How can a small helical protein cover exposed leucines and isoleucines while also accommodating the charged side chains and bare loop backbone around them? That is the problem posed by this site on arabinose 5-phosphate isomerase from Pseudomonadota. Nothing here has been assayed: the structures and all effects on binding are a model's predictions.

Target: MSHPGGALGRKLLLKLNDIMHSGDALPKVAPQALIRDALLEISQKGLGMTAIVDEQDTLLGIFTDGDLRRILDKRIDIHSTVIADVMTRQPTVAQPNLLAVEGLNLMQAKRINGLMLVENNKLVGALNMHDLLKAGVM

Starting binder: MTFEEFREKFEAIVKEYKESGNKEEALEKIREIVREARRSPEVFRDAMFFIARSLMYRGNGGKLSPEVAELHLDLLEIFEEEAEQ

Backbone model:
Amino acid sequence: MSHPGGALGRKLLLKLNDIMHSGDALPKVAPQALIRDALLEISQKGLGMTAIVDEQDTLLGIFTDGDLRRILDKRIDIHSTVIADVMTRQPTVAQPNLLAVEGLNLMQAKRINGLMLVENNKLVGALNMHDLLKAGVM
Amino acid sequence: MTFEEFREKFEAIVKEYKESGNKEEALEKIREIVREARRSPEVFRDAMFFIARSLMYRGNGGKLSPEVAELHLDLLEIFEEEAEQ
């Protein structure tokens, strides 16, 4: 007697859009924002990262803990430097209808803690490894 | 001063600020501990990284209130000012 139901079966069917942060919870800043403003956005949204987007929500880059370490090592002034000058320009992305377990595999393969979700060339969501843990995917 | 001593003093300042709301007093105490940390280049660098990383996330998963996040940004500005001296 085999029934593919229950929590495990539901976890295998979860998609990234079931887990992702979106709307007001989505960390994003404009490319002309200062690094200090990006850090404030990161702190307020709680994902340990922010996207950088244009006025059409096109993903231009991401700013993460690794980027922070790099800018502090270089003694870059966070109060006068725009985020576009220091952001990572080719972040790893996925589509929101990807299965959550596939998203986990992608993040593990790339050794990244955060994932930006893009649909129709627009940023629609973001999540981190903690979100996957909380959802029971890992 | 050691990095551990810096961290303890900073955490005490944040706690007092959360209770009192007195930002001017918090900034005065912050300037004092930054000047003490400046005496050791390694402590100064480690303290700056600690403050900046606290804005990214905390070890226990908590978010900073907007007021405390601004205090962290103000502290980073003080680090930048002291590094120029």
């Amino acid at each position: 007697m085999s029934h593919p139901g229950g929590a495990l079966g539901r976890k295998l069917l979860l998609k990234l859009n079931d887990i992702m942060h979106s709307g007001d919870a989505l960390p994003k800043v404009a490319p002309q924002a200062l690094i200090r403003d990006a850090l404030l956005e990161i702190s307020q949204k709680g994902l340990g990262m922010t996207a950088i987007v244009d006025e059409q929500d096109t993903l231009l880059g991401i700013f993460t803990d690794g980027d922070l370490r790099r800018i502090l090592d270089k003694r870059i002034d966070i109060h006068s430097t725009v985020i576009a000058d220091v952001m990572t320009r080719q972040p790893t992305v996925a589509q929101p209808n990807l299965l959550a377990v596939e998203g986990l595999n992608l993040m593990q393969a790339k050794r990244i803690n955060g994932l930006m979700l893009v649909e129709n060339n627009k940023l629609v969501g973001a999540l981190n490894m903690h979100d996957l843990l909380k959802a029971g995917v890992m | 001063m050691t990095f551990e001593e810096f961290r303890e003093k900073f955490e005490a300042i944040v706690k007092e600020y959360k209770e009192s709301g007195n930002k001017e007093e918090a900034l005065e105490k912050i300037r004092e501990i930054v000047r003490e940390a400046r005496r050791s280049p390694e402590v100064f660098r480690d303290a700056m990284f600690f403050i900046a990383r606290s804005l990214m996330y905390r070890g226990n998963g908590g978010k900073l209130s907007p007021e405390v996040a601004e205090l962290h940004l103000d502290l980073l500005e003080i680090f930048e000012e002291e590094a120029e001296q």

The baseline is the best design so far, initially the starting binder. Mutated residues always belong to the binder, and their contact partners to the target.

The first design has serine in place of Leu55, alanine in place of Leu73 and phenylalanine in place of Leu76. Leu55 rests on target Leu39, Leu73 on Arg36, Leu39 and Leu40, and Leu76 on Ile78. In silico, it greatly underperforms the baseline. No reliable pose emerges, perhaps because shrinking two leucines removes too much nonpolar surface.

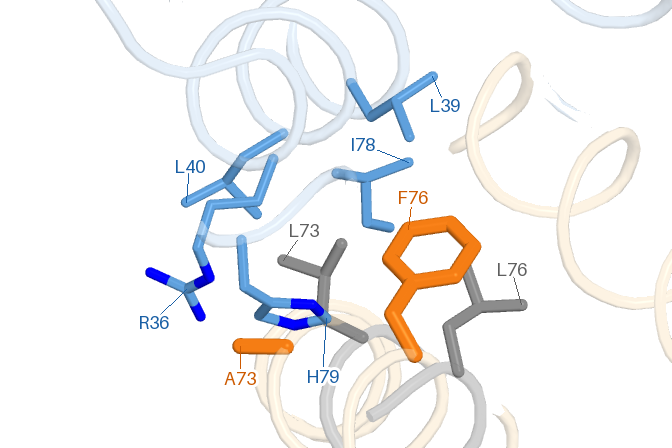
Ala73 and Phe76 laid onto the baseline pose near target Arg36, Leu39 and Ile78, with old side chains gray, new ones orange and target residues blue. Dashes in these pictures mark polar contacts in a single prediction; the text counts only contacts that most of the models share.

Next come serine in place of Asp46, leucine in place of Ala52 and isoleucine in place of Leu55. Asp46 has no stable partner, Ala52 meets target Leu68, and Leu55 meets Leu39. This design underperforms by a wide margin. Both nonpolar contacts persist, though binder Leu73 loses a backbone hydrogen bond to His79. Crowding at position 52 is possible, but the contacts leave so large a loss unexplained.

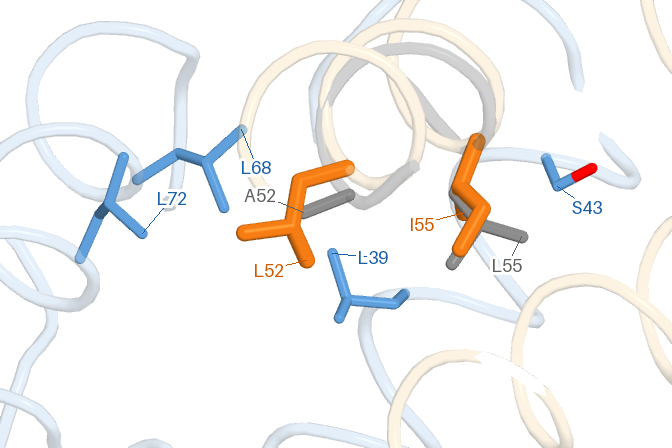
Ile55 and Leu52 with target Leu39, Ser43, Leu68 and Leu72.

Consider leucine in place of Phe49, asparagine in place of Met56 and leucine in place of Glu77. Phe49 touches target Leu72, Glu77 touches His79, and Met56 nestles among Ile42, Thr64, Asp65 and Leu68. The combination underperforms severely and cannot be placed with confidence. Short, polar asparagine is plausibly a poor filler for the methionine's niche.

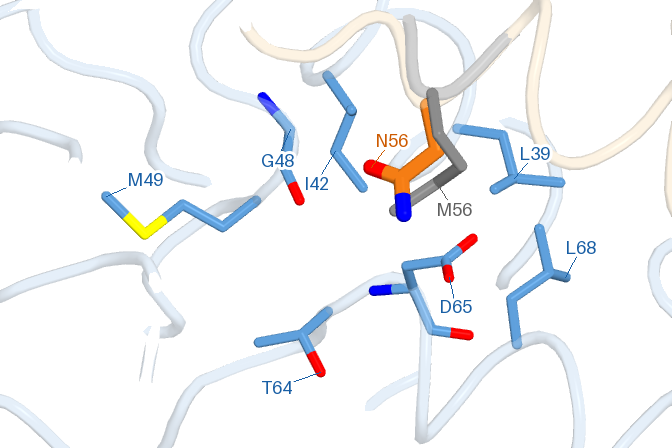
Asparagine in place of Met56, with target Ile42, Thr64, Asp65 and Leu68.

Now take isoleucine in place of Leu55, lysine in place of Pro66 and lysine in place of Glu80. Leu55 contacts target Leu39, Pro66 has no lasting contact, and Glu80 hydrogen-bonds to His79 and the Ile78 backbone, close to Asp77. The design performs about level with the baseline. Ile55 keeps Leu39, Lys66 grazes Leu40, and Lys80 lies against Arg75 and Asp77. Relief of charge repulsion may offset the lost hydrogen bonds.

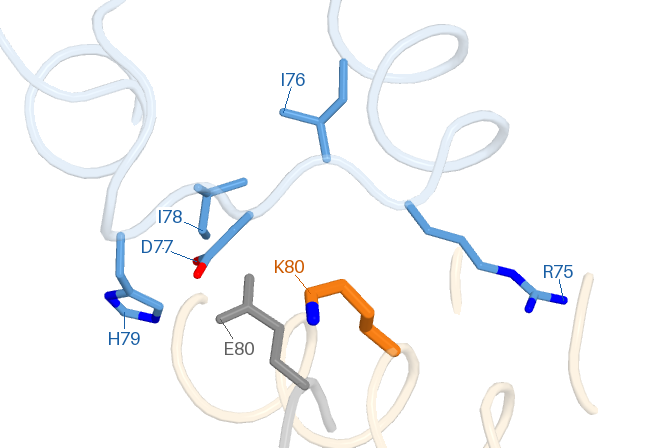
Lysine in place of Glu80, with target Arg75, Asp77 and His79.

Another design puts threonine in place of Leu55, histidine in place of Met56 and tyrosine in place of Glu80. These contact target Leu39, the Ile42 niche and the Asp77 loop, respectively. It underperforms heavily. The binder shifts: Thr55 only skims Ile42 and Ser43, His56 holds no contact, and Tyr80 reaches Arg75 and the Ile76 backbone. Vacating the niche is a likely cost.

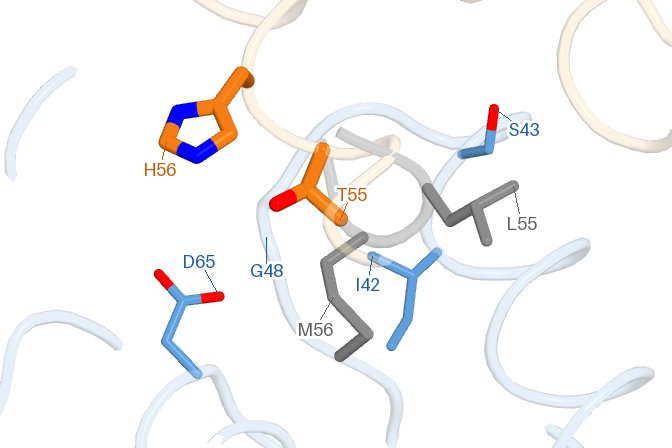
His56 and Thr55 near target Ile42, Ser43 and Asp65, with the old binder laid onto the new pose.

What of leucine in place of Ala52, tryptophan in place of Arg53 and lysine in place of Leu55? Ala52 and Leu55 touch target Leu68 and Leu39, while Arg53 forms a salt bridge with Asp65. The result greatly underperforms, with no dependable pose. Added bulk and a charge facing Leu39 could each disrupt the fit.

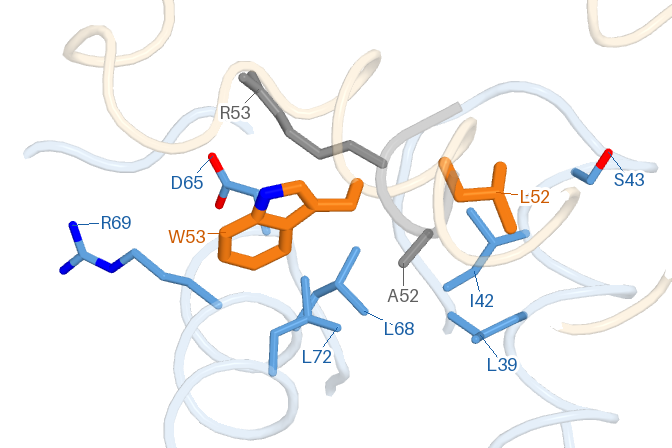
Trp53 and Leu52 with target Asp65, Leu68 and Arg69.

Isoleucine in place of Leu55 and lysine in place of Glu80 return, now with serine in place of Lys63. Lys63 lies along target Gln44, Lys45 and Gly46, hydrogen-bonding to the Gln44 backbone. This design underperforms the baseline. Ile55 and Lys80 still meet Leu39 and Asp77, but Ser63 loses touch. That suggests the long lysine matters, although the earlier, neutral combination also carried Lys66.

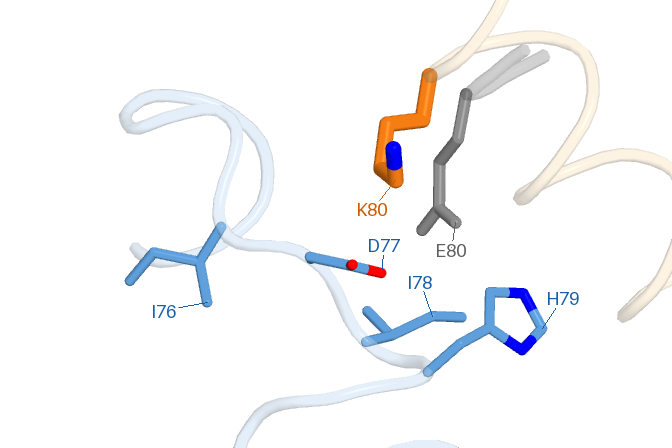
Lysine in place of Glu80, with target Ile76, Asp77, Ile78 and His79.

On the binder's fourth helix come phenylalanine in place of Leu73, arginine in place of Leu76 and histidine in place of Glu77. The originals cover the target's Leu39 patch, Ile78 and His79. In silico the design underperforms badly. Its placement is uncertain; a bulky ring and a new charge may both suit this nonpolar surface poorly.

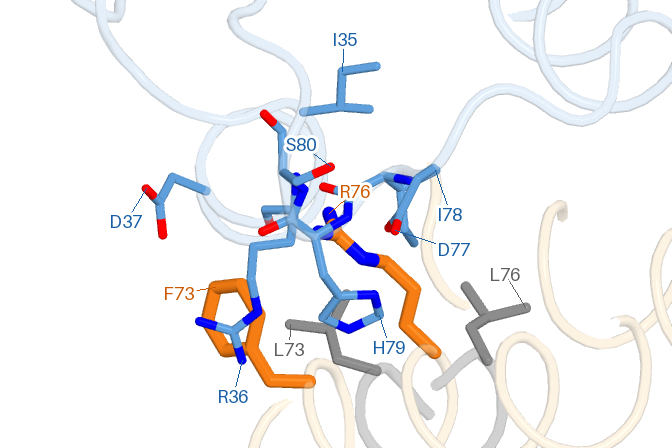
Phe73 and Arg76 laid onto the baseline pose near target Arg36, Ile78 and His79.

The next design has phenylalanine in place of Tyr57, lysine in place of Pro66 and glutamine in place of Glu77. Tyr57 brushes target Gly48 and Asp65, Pro66 lacks a steady partner, and Glu77 rests on His79. It outperforms the baseline, and all three mutations are carried forward. Phe57 skims the Gly46 to Gly48 loop, Lys66 lies on Leu40, and Gln77 keeps His79. Elsewhere, binder Arg45 gains a salt bridge to Asp73 and Leu64 a backbone hydrogen bond to Gln44, while Glu70 loses its bridge to Arg36. Extra cover for Leu40 and less negative charge near target Asp77 may help, but no mutation is isolated.

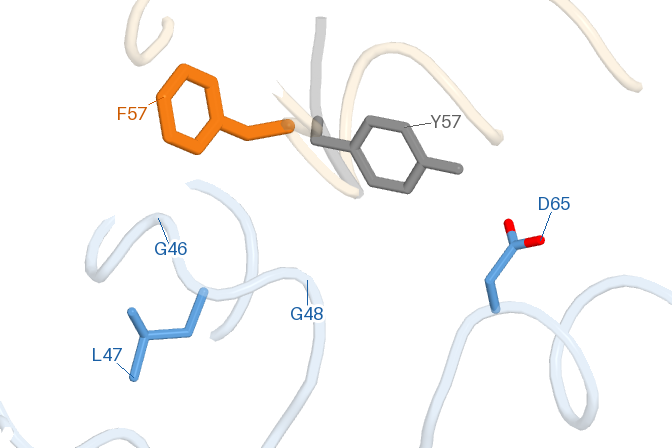
Phenylalanine in place of Tyr57, with target Gly46, Leu47, Gly48 and Asp65.

On this baseline, try leucine in place of Lys66, serine in place of Leu76 and tyrosine in place of Gln77. Their partners are target Leu40, Ile78 and His79. The design underperforms by a large margin, and no trustworthy pose is found. Losing the nonpolar side chain at position 76 is one plausible cause.

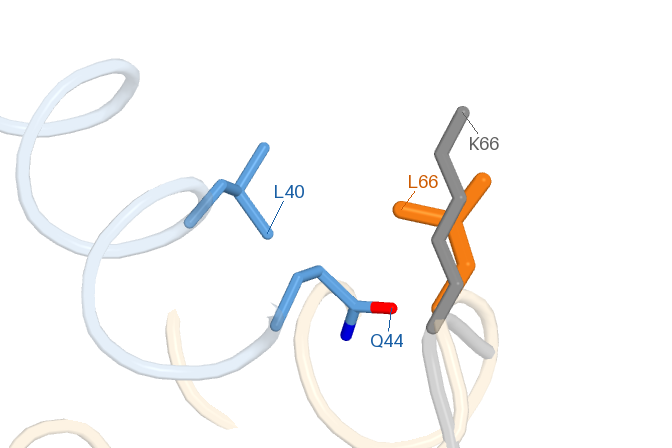
Leucine in place of Lys66, with target Leu40 and Gln44.

Now consider tyrosine in place of Phe49, arginine in place of Ser54 and isoleucine in place of Leu73. Phe49 contacts target Arg69 and Leu72, Ser54 has no regular partner, and Leu73 touches Arg36 and Leu39, with a backbone hydrogen bond to His79. This set outperforms in silico and becomes the baseline. Tyr49 keeps Arg69 and hydrogen-bonds to Asp73, Ile73 spans Arg36, Leu39 and Leu40, and Arg54 stays unengaged. Binder Gln77 gains a hydrogen bond to His79, Leu76 moves from Ile78 to Leu72, and Arg45 loses its salt bridge. The new hydrogen bonds and rearranged packing may share the credit.

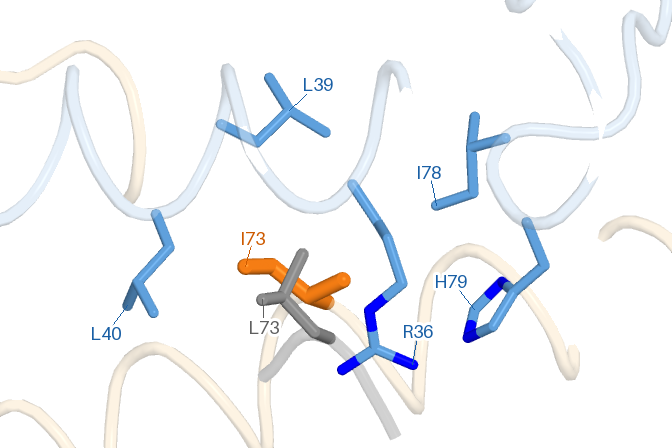
Isoleucine in place of Leu73, with target Arg36, Leu39 and Leu40.

Then come histidine in place of Arg53, threonine in place of Ser65 and asparagine in place of Glu84. Arg53 now sits near the like charge of target Arg69, Ser65 grazes Gln44, and Glu84 has no persistent contact. Performance is essentially unchanged, so the baseline stays. His53 is disengaged, while Thr65 and Asn84 only brush Gln44 and Arg75. These positions seem to contribute little here.

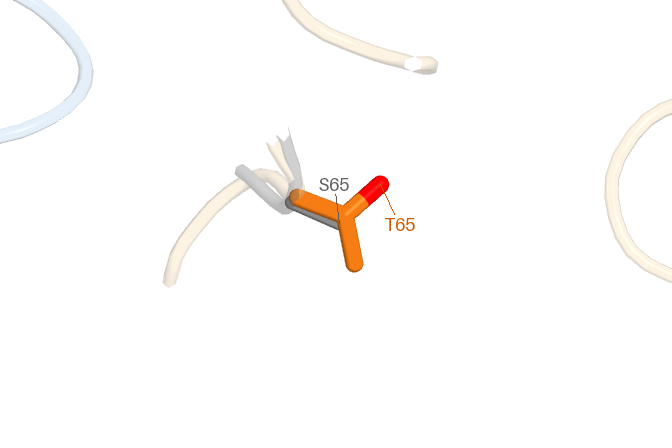
Threonine in place of Ser65, with no target residue near enough to draw.

Take phenylalanine in place of Tyr49, proline in place of Arg58 and glutamate in place of Asn60. Tyr49 engages target Arg69 and Asp73, Arg58 lies over Leu47 and Gly48, and Asn60 just reaches His130. The design roughly matches the baseline and is not kept. Phe49 trades Asp73 for Leu72, Pro58 meets Gly46, and Glu60 has no partner. Binder Arg45 regains its bridge to Asp73, perhaps compensating for the missing hydroxyl.

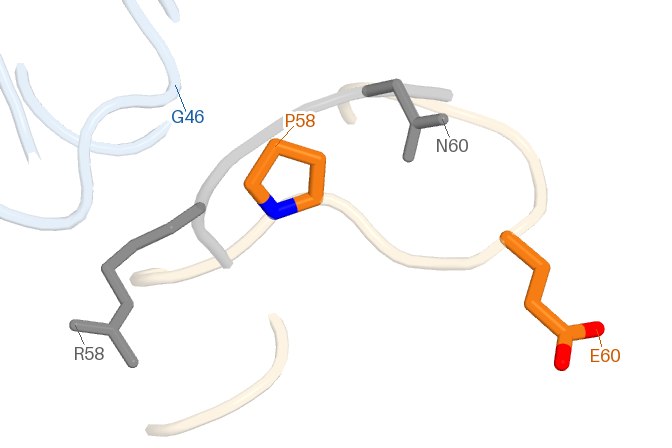
Pro58 and Glu60 with target Gly46, the old binder laid onto the new pose.

Another combination has valine in place of Ala69, proline in place of Asp74 and methionine in place of Leu76. Ala69 lightly touches target Leu40, Ser43 and Gln44, Asp74 forms a salt bridge with Arg36, and Leu76 rests on Leu72. It underperforms drastically, leaving the pose unresolved. Proline is a natural suspect, since it removes the charge and tends to break helices.

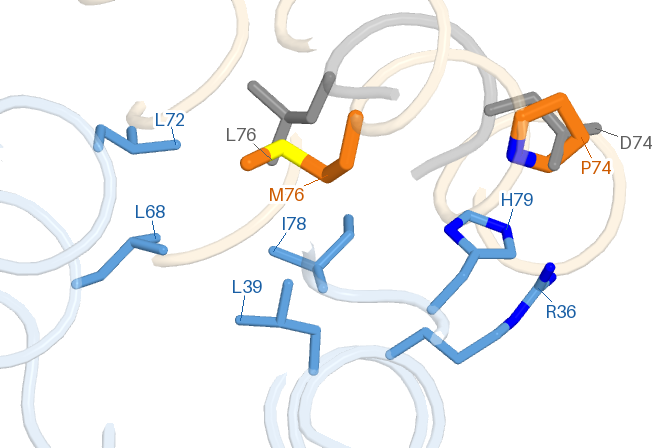
Met76 and Pro74 laid onto the baseline pose near target Arg36, Leu72 and Ile78.

Next are phenylalanine in place of Leu55, tyrosine in place of Phe57 and proline in place of Arg58. Leu55 now skims target Ile42 and Ser43, Phe57 skims the Gly46 loop, and Arg58 covers Leu47 and Gly48. The design strongly underperforms. Phe55 reaches Leu39 and Tyr57 reaches Asp65, but Pro58 loses contact. Binder Lys63 gives up its hydrogen bond, and Lys66 and Leu76 come off Leu40 and Leu72. The larger ring at position 55 may pry those contacts apart.

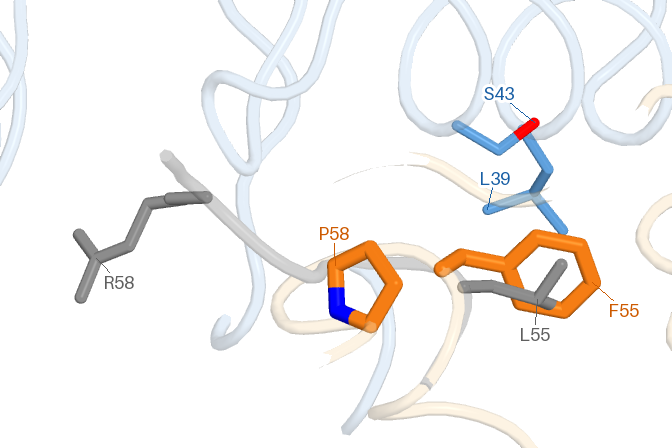
Pro58 and Phe55 with target Leu39 and Ser43, the old binder laid onto the new pose.

Consider valine in place of Ile73, isoleucine in place of Gln77 and isoleucine in place of Glu80. Ile73 covers target Arg36, Leu39 and Leu40, Gln77 hydrogen-bonds to His79, and Glu80 sits near Asp77. In silico this is about even with the baseline, which stands. Val73 loses Leu39, while both new isoleucines meet Ile78, with Ile77 also on His79 and Ile80 on Arg75. Added nonpolar contact may balance the losses.

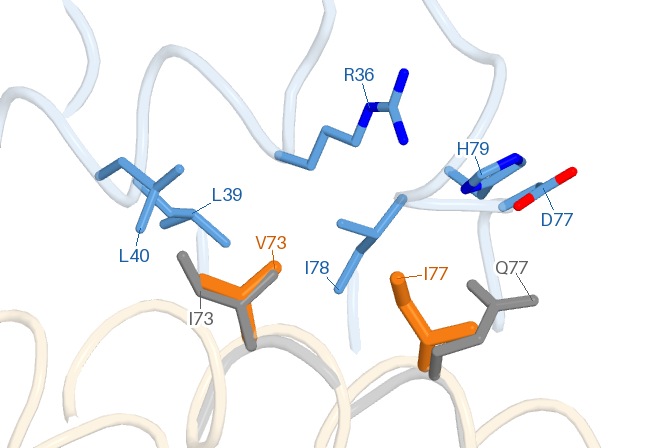
Val73 and Ile77 with target Arg36, Leu40, Ile78 and His79.

The best design overall therefore carries Tyr49, Arg54, Phe57, Lys66, Ile73 and Gln77. It far outperforms the starting binder in silico, and its interface is predicted with confidence.

Best design: MTFEEFREKFEAIVKEYKESGNKEEALEKIREIVREARRSPEVFRDAMYFIARRLMFRGNGGKLSKEVAELHIDLLQIFEEEAEQ

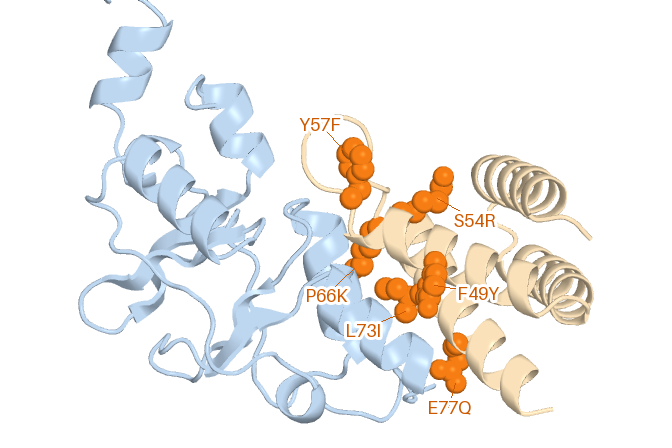
The whole final complex, with the target pale blue, the binder pale orange and side chains that differ from the start as orange spheres.

For this target, the predictions favor a closely fitted nonpolar core. Binder Met56 fills the niche formed by target Ile42, Gly48, Thr64, Asp65 and Leu68. Small Ala52 faces Leu68, Ile73 covers Arg36, Leu39 and Leu40, and Leu76 meets Leu72. Around that core they favor long or polar binder side chains: Lys63 reaching the Gln44 backbone, Lys66 across Leu40, Asp74 paired with Arg36 and Gln77 bonded to His79, along with an aromatic ring at position 49 against Arg69. Binder positions 53, 77 and 80 appear to allow some variety.

The predictions disfavor polar replacements for Met56, leucine at position 52, replacing Leu76, shortening Lys63 and putting proline at position 74. At position 55, they accept leucine or isoleucine, whereas polar, charged and aromatic residues appear only in designs that greatly underperform. Because every mutation comes with others, each of these preferences remains an inference.